Engineer: How does a small protein grip a surface covered in charges, with only an exposed strand edge and a few hydrophobic side chains to hold? That is the problem at this site on phosphoribosylglycinamide formyltransferase from Flavobacteriia.

The target sequence is: MKIAVFVSGGGTNLQNIIDAVEEGTLPNVEISMVMADRDCYAIERSLDKDIRTYVLDRKTFSEDAEHNLEGEEIDLIVLAGFLTILTPEFTSKWGSKMINIHPALLPKFGGKGMYGAKVHQAVLEAGEKTSGATVHYVTAGVDEGQIICQGTFEIEAGDEVADLQRKVAEVESKIYIQAIKQISEA

The starting minibinder, 65 residues long, is: ERMRTLEEVLEMKRRGIKPYKSGMKETFETMLKDGIKILNRLPDPENYYFFLSDGGRYIKYERRR

Predicted starting complex, target first:
């Protein structure tokens, strides 16, 4: 199964996927390319592994990504900390072959502007006792696609945003690989 | 869009030839600047091909063989 990975940031989930492929946890998966919408650390992660890497303009990202995907036989697009809104035309074409991970228990704490530390701040401010991560298919609605799987963790007394970031990263490292493996074996 | 190497872009600029499509100067120069910054952060930048489109919309990095 050939995948393309879209990134905007530190690329922790990209690194988790790279490691899983190298370790043989994803034996049926090949990372064919990485596309970034900005200068970000994830670019260095992909280039360190000699993965073909593109940096695209955010304003024309969907059109340029489609151009780069043509003829490459990509089976799955994996969003890994990706922040640019894809066009309806792109999501209509790729929606059954495009997945995302969100650092909350969707449908709560999703939607426009809900990313990074903002998610964890909102979870803490709401007084939630649990949080987690959600893997889902991508549709035109932000974070509204069909859920594939979720992982949970308990929020402990005195937890701050940094603690939730650490805990959710641990959950994400497990469930994203699980979801990609399940798709690769179908 | 036409993909050019960093060497081709720099040579065209040295000769006074615009390496970008009409109307694309700002986009192209921004992507060139960002692309060079990324390349210079790598431990072995000389081992990578750097390609920039003449529309300035995207960069491709590939390791030299």
């Amino acid at each position: 199964m050939k995948i393309a990975v879209f990134v905007s940031g530190g690329g922790t989930n990209l690194q988790n996927i790279i490691d899983a492929v190298e370790e043989g946890t994803l034996p049926n998966v090949e990372i064919s390319m990485v596309m970034a919408d900005r200068d970000c650390y994830a670019i260095e992660r992909s280039l360190d592994k000699d993965i073909r890497t593109y940096v695209l303009d955010r304003k024309t990202f969907s059109e340029d990504a489609e151009h780069n995907l043509e003829g490459e036989e990509i089976d799955l697009i994996v969003l890994a900390g990706f922040l640019t809104i894809l066009t309806p035309e792109f999501t209509s074409k790729w929606g059954s072959k495009m997945i995302n991970i969100h650092p909350a228990l969707l449908p709560k704490f999703g939607g426009k502007g809900m990313y990074g530390a903002k998610v964890h701040q909102a979870v803490l401010e709401a007084g939630e006792k649990t949080s987690g991560a959600t893997v889902h298919y991508v549709t035109a609605g932000v974070d509204e696609g069909q859920i594939i799987c979720q992982g949970t963790f308990e929020i402990e007394a005195g937890d701050e945003v940094a603690d939730l970031q650490r805990k959710v990263a641990e959950v994400e490292s497990k469930i994203y690989i699980q979801a990609i493996k399940q798709i690769s074996e179908a | 869009e036409r993909m050019r190497t960093l060497e081709e872009v720099l040579e065209m600029k040295r000769r006074g030839i615009k390496p970008y499509k009409s109307g694309m100067k700002e986009t192209f120069e921004t992507m060139l600047k960002d692309g060079i910054k990324i390349l210079n952060r790598l431990p072995d930048p000389e081992n990578y091909y750097f390609f920039l489109s003449d529309g300035g919309r995207y960069i491709k990095y590939e390791r030299r063989r």

Analyst: Every structure and effect here is computed, not measured, and comes from comparing predicted interfaces. Each mutant is built on and judged against the reference, the best design so far.

Engineer: Take M31N+R57F+I59E. Binder Met31 grazes target Val55, Leu56 and Asp57. Binder Arg57 pairs backbones with target Asp57, touches Thr60 and forms a salt bridge with Asp64, while binder Ile59 pairs backbones with target Val55.

Analyst: Predicted affinity falls sharply, and the binder has no reliable placement. Losing a salt bridge and adding an acid near an acidic surface could both hurt, but the mutations' effects cannot be separated.

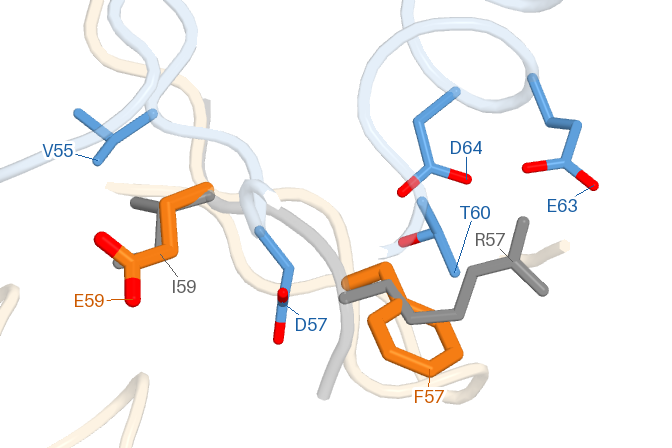
R57F and I59E beside target Val55, Asp57, Thr60 and Asp64, with old side chains gray, new ones orange and target residues blue. These views use one predicted model apiece and draw its polar contacts as dashes; some don't hold up in repeat predictions, and the text doesn't count them.

Engineer: What about R41K+Y58R+E62F? Binder Arg41 forms salt bridges with target Asp39 and Glu44, Tyr58 lies against target Tyr54, Leu56 and Asp64, and Glu62 pairs with target Arg52.

Analyst: It comes out far behind in the prediction, with no dependable docked structure. Disturbing charge pairs and packing together may be too much, though no single mutation can be blamed.

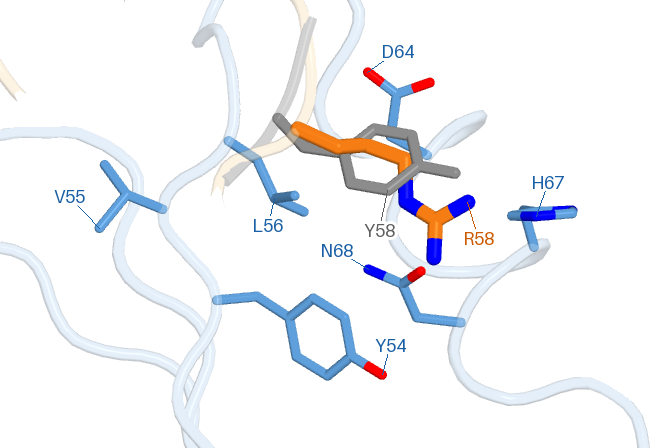
Y58R overlaid on the reference pose, near target Tyr54, Leu56 and Asp64.

Engineer: And I59L alone? The isoleucine's contact is that backbone hydrogen bond to target Val55.

Analyst: The predicted effect is strongly negative, and the binding mode becomes uncertain. Leucine has the same backbone groups, so the contact doesn't explain this. Possibly isoleucine's beta branching, which favors strands, holds the binder's third strand in shape for pairing.

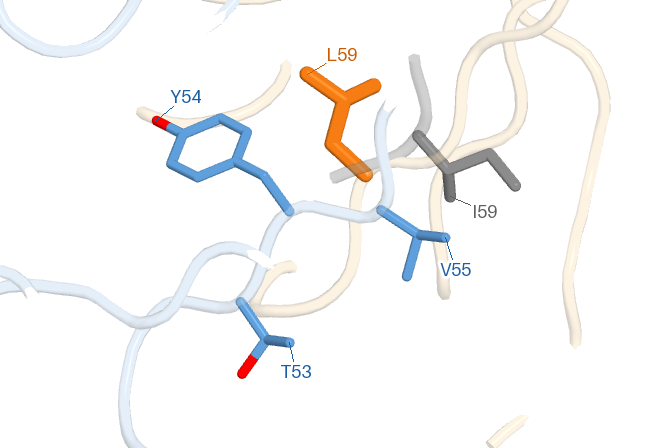
I59L opposite target Thr53, Tyr54 and Val55.

Engineer: In the binder's second helix, Ile38 rests on target Asp39 and Ile43. What does I38Y do?

Analyst: It is predicted to diminish binding greatly. No trustworthy complex emerges, but a reasonable inference is that the ring is too bulky for a spot that suits a compact hydrophobic group.

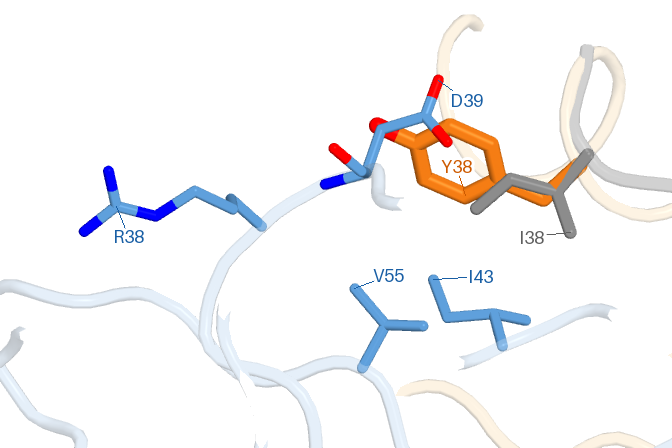
I38Y overlaid on the reference pose, near target Asp39, Ile43 and Val55.

Engineer: R57V replaces the binder loop arginine that meets target Asp57, Thr60 and Asp64. How does it fare?

Analyst: Predicted affinity falls, and the binder's position is unresolved. Valine can neither reach as far nor complement an acid, so the missing salt bridge is a likely cause.

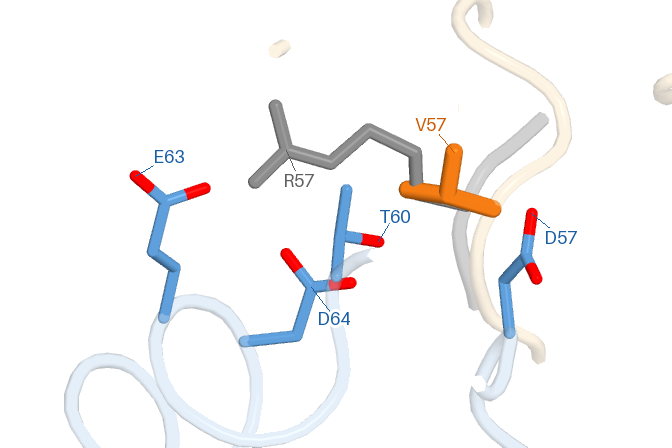
R57V beside target Asp57, Thr60, Glu63 and Asp64.

Engineer: Consider Y61S. Binder Tyr61 covers target Leu47 and pairs backbones with target Thr53.

Analyst: This mutant lands far behind in the prediction, without a credible arrangement of the chains. Serine could still make the backbone bond, but is probably too small and polar to cover the leucine.

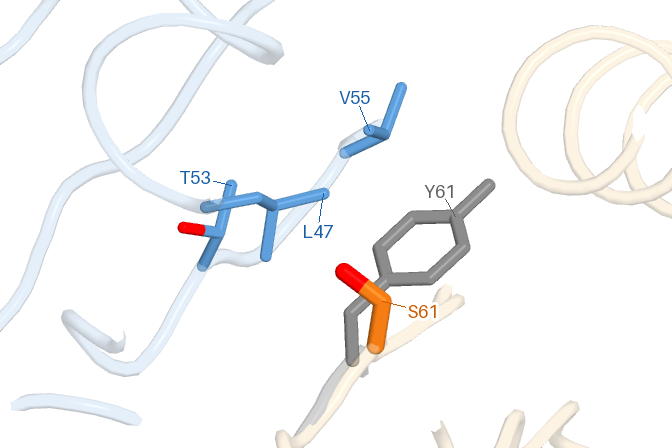
Y61S overlaid on the reference pose, near target Leu47, Thr53 and Val55.

Engineer: What of I38N, back at the isoleucine touching target Asp39 and Ile43?

Analyst: Predicted affinity drops steeply, with no clear pose, so the starting design remains the reference. Asparagine is near isoleucine in size but polar. Together with the tyrosine mutant, that suggests both shape and hydrophobicity matter here.

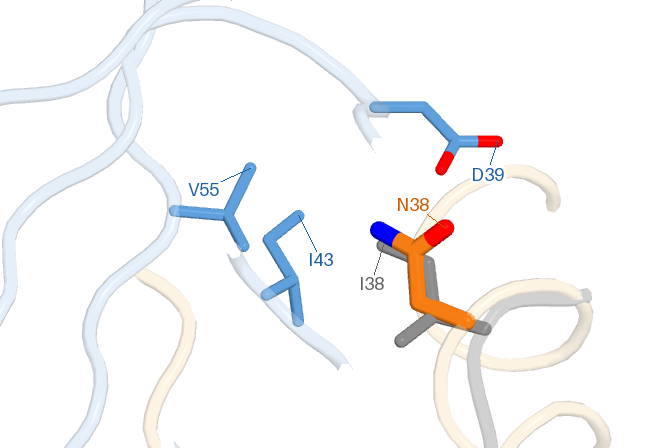
I38N overlaid on the reference pose, near target Asp39, Ile43 and Val55.

Engineer: Binder Asp34, in the same helix, has no consistent contact with the target. What happens with D34L?

Analyst: It is predicted to boost binding greatly and becomes the reference. Leu34 settles against target Asp39, binder Lys37 gains a salt bridge to that same acid, and binder Ile59 now presses on target Val55. The old aspartate probably repelled the target's, so leucine may both relieve repulsion and add packing. A residue can matter without touching anything.

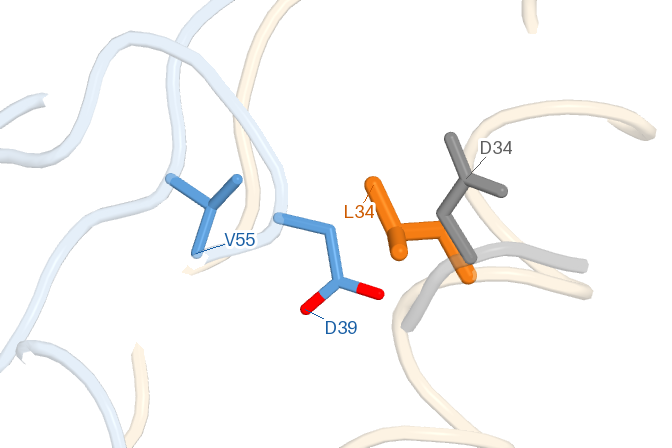
D34L beside target Asp39 and Val55.

Engineer: In this reference, binder Tyr58 contacts target Leu56, Asp64 and Asn68. How does Y58T compare?

Analyst: It comes out ahead in the prediction and is carried forward. Thr58 sits against target Tyr54 and Leu56. Binder Arg57 adds packing with target Asp57 and a hydrogen bond to target Thr60, though binder Tyr48 loses one to target Asp50. A small, beta-branched residue may let the strand and adjoining loop seat more closely.

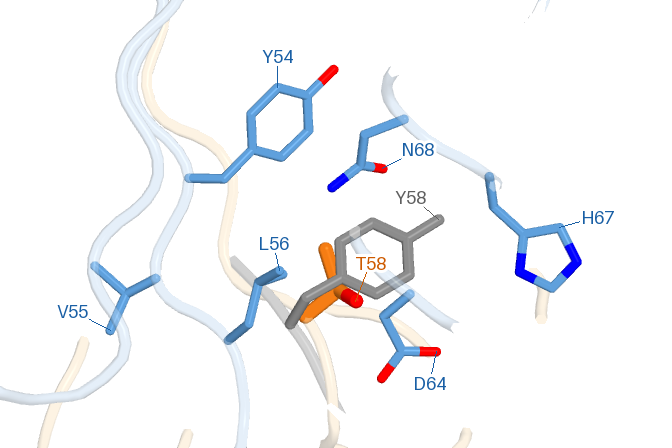
Y58T among target Tyr54, Leu56, Asp64 and Asn68.

Engineer: Next is E1M+F50M+G55E. Binder Glu1 lies near the like charge of target Asp64, while binder Phe50, in the second strand, and Gly55, in a loop, make no lasting target contact.

Analyst: The predicted effect is positive, and all three join the reference. Met1 touches target His67, binder Tyr48 regains its bond to target Asp50, and Met50 and Glu55 still have no steady partner on the target. Trading repulsion for packing at the terminus is a plausible reason, but no mutant isolates it.

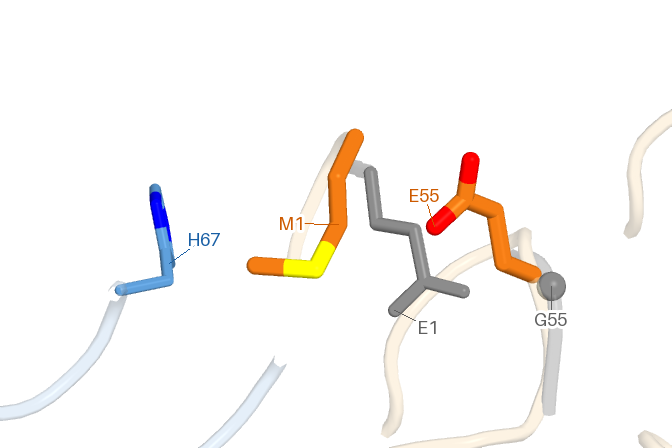
E1M and G55E, shown with target His67.

Engineer: And Y48F+R57N+I59D? Binder Tyr48 leans on target Leu47 and hydrogen-bonds to its backbone and to target Asp50. Binder Arg57 now engages target Asp57, Thr60, Glu63 and Asp64, and Ile59 holds target Val55.

Analyst: Predicted affinity falls a long way, leaving no convincing pose, and the reference stands. The mutations remove a hydroxyl, a positive charge and a hydrophobic strand residue. Any might matter, and earlier single mutants make the latter two suspects.

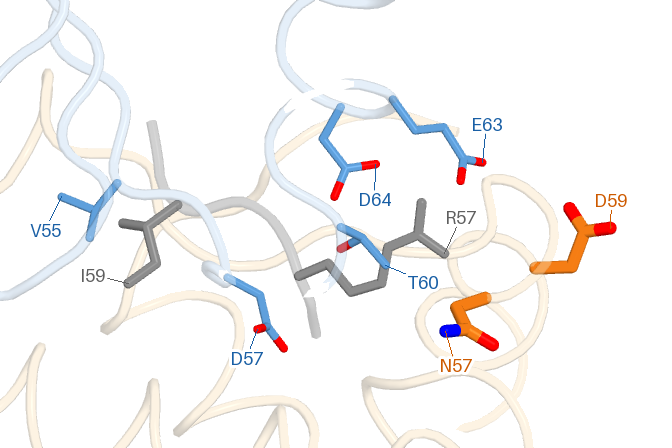
R57N and I59D overlaid on the reference pose, near target Val55, Asp57, Glu63 and Asp64.

Engineer: What about T27N, where the binder's second helix just brushes target Asp57?

Analyst: The predicted effect is about neutral, so threonine stays. Asn27 makes the same glancing contact, which suggests this position is too peripheral to distinguish two small polar residues.

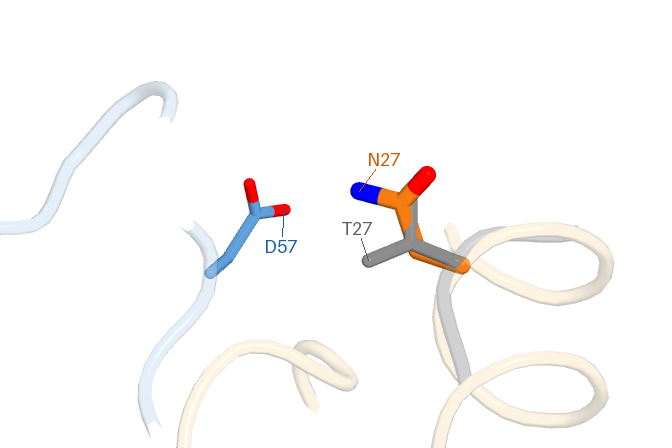
T27N near target Asp57.

Engineer: Y61F takes the hydroxyl off the tyrosine that meets target Leu47 and Thr53. Does that matter?

Analyst: It comes out roughly level in the prediction and is not adopted. Phe61 keeps the packing and the backbone bond, so the hydroxyl seems dispensable. Elsewhere, binder Glu62 gains packing against target Arg52, and binder Tyr48 loses its bond to target Asp50.

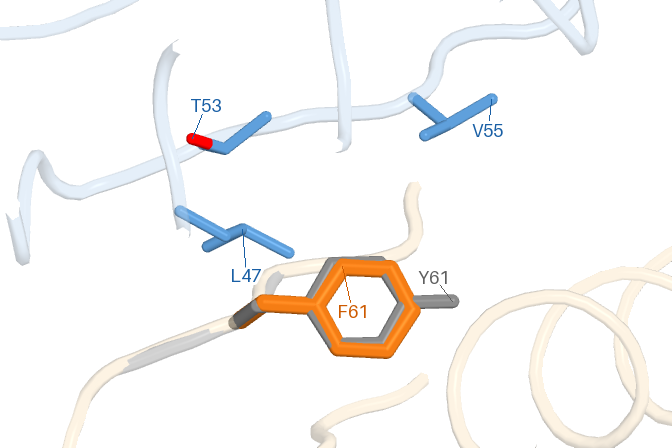
Y61F beside target Leu47, Thr53 and Val55.

Engineer: T58Y puts tyrosine back where threonine touches target Tyr54 and Leu56. How does it do in this background?

Analyst: It is predicted to diminish binding substantially, so Thr58 remains. Tyrosine reaches target Leu56, Asp64 and His67 and hydrogen-bonds to Asn68, but gives up Tyr54. Reaching toward the target helix apparently cannot replace a close fit along its strand.

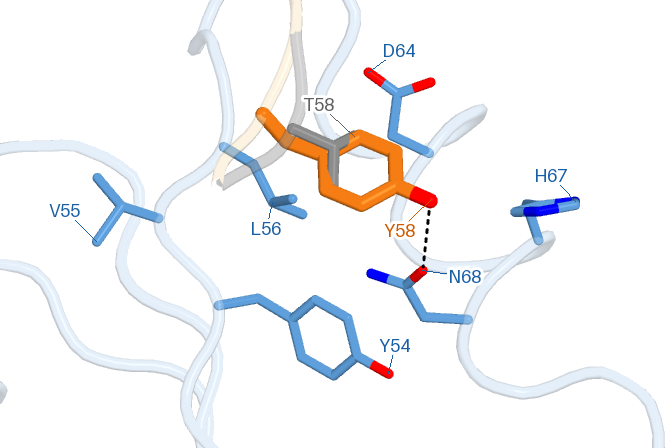
T58Y among target Tyr54, Leu56, Asp64, His67 and Asn68.

Engineer: And Y61L, an aliphatic replacement for the ring over target Leu47?

Analyst: Predicted affinity is essentially unchanged, and the reference keeps tyrosine. Leu61 preserves the contacts with target Leu47 and Thr53, although binder Ile38, Tyr48 and Thr58 lose theirs with target Asp39, Asp50 and Tyr54, respectively. Given the serine and phenylalanine mutants, this position seems to need hydrophobic bulk, aromatic or not.

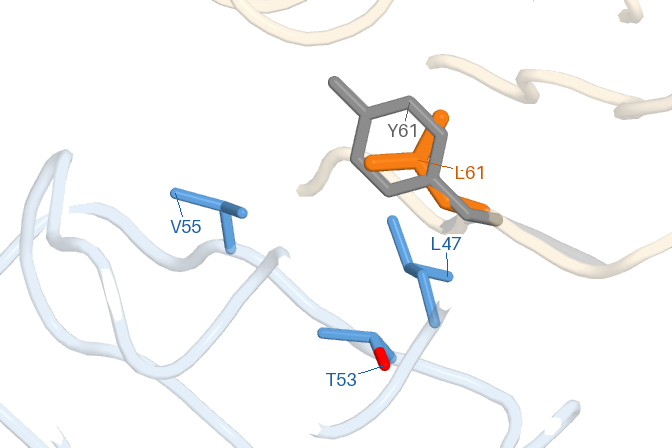
Y61L beside target Leu47, Thr53 and Val55.

Engineer: What does T58L do to the threonine's seat on target Tyr54 and Leu56?

Analyst: The predicted effect is negative, so it is set aside. Leu58 keeps both partners and adds target Asn68, but binder Met1 leaves target His67, and binder Glu62 loses its salt bridge to target Arg52. A larger side chain may shift the binder enough to cost contacts elsewhere.

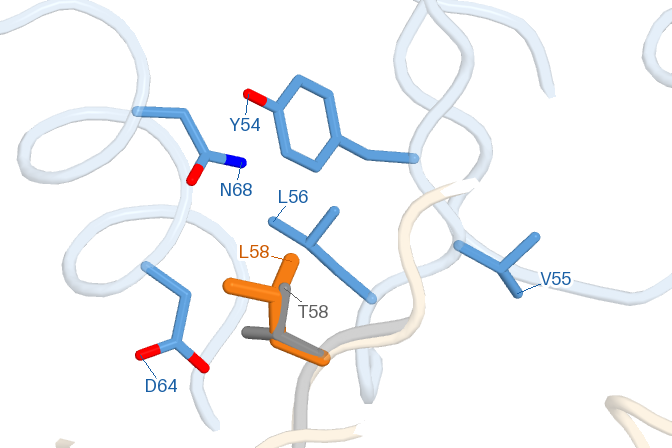
T58L among target Tyr54, Leu56 and Asn68.

Engineer: Which design is best overall?

Analyst: The one carrying E1M+D34L+F50M+G55E+Y58T. It comes out far ahead of the start in the prediction, and its interface is modelled with confidence.

Its sequence is: MRMRTLEEVLEMKRRGIKPYKSGMKETFETMLKLGIKILNRLPDPENYYMFLSDEGRTIKYERRR

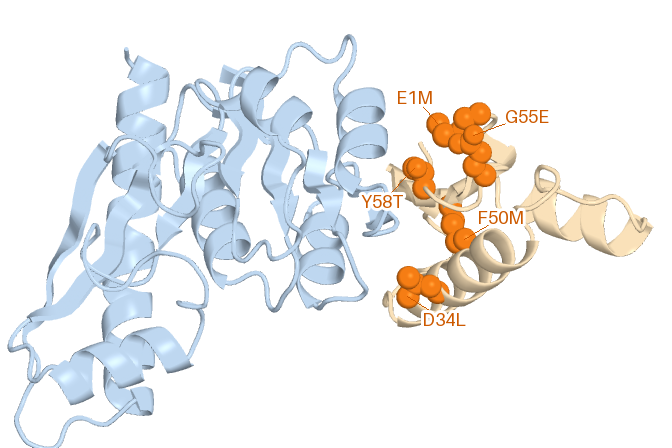
The whole final complex, with the target pale blue, the binder pale orange and side chains that differ from the start as orange spheres.

Engineer: So what does this target want from a binder?

Analyst: The predictions favor backbone pairing along its strand edge, with binder Arg57, Ile59 and Tyr61 facing target Asp57, Val55 and Thr53. Among the side chains tried, they prefer arginine at 57, compact threonine at 58, isoleucine at 59 and a sizable hydrophobic residue at 61.

Beside that strand, they favor aliphatic Leu34 and Ile38 on the binder, covering the patch around target Asp39 and Ile43, while binder Leu42 and Tyr48 help enclose target Leu47. Complementary charges complete the modelled interface: binder Lys37 and Arg41 meet target Asp39, Arg41 also reaches target Glu44, Arg57 meets target Glu63 and Asp64, Glu62 meets target Arg52, and Arg63 meets target Asp50.

In the binder, the predictions argue against acids near the target's acids, bulky or polar residues at 38, large ones at 58, a small polar one at 61, and even so conservative a swap as leucine at 59.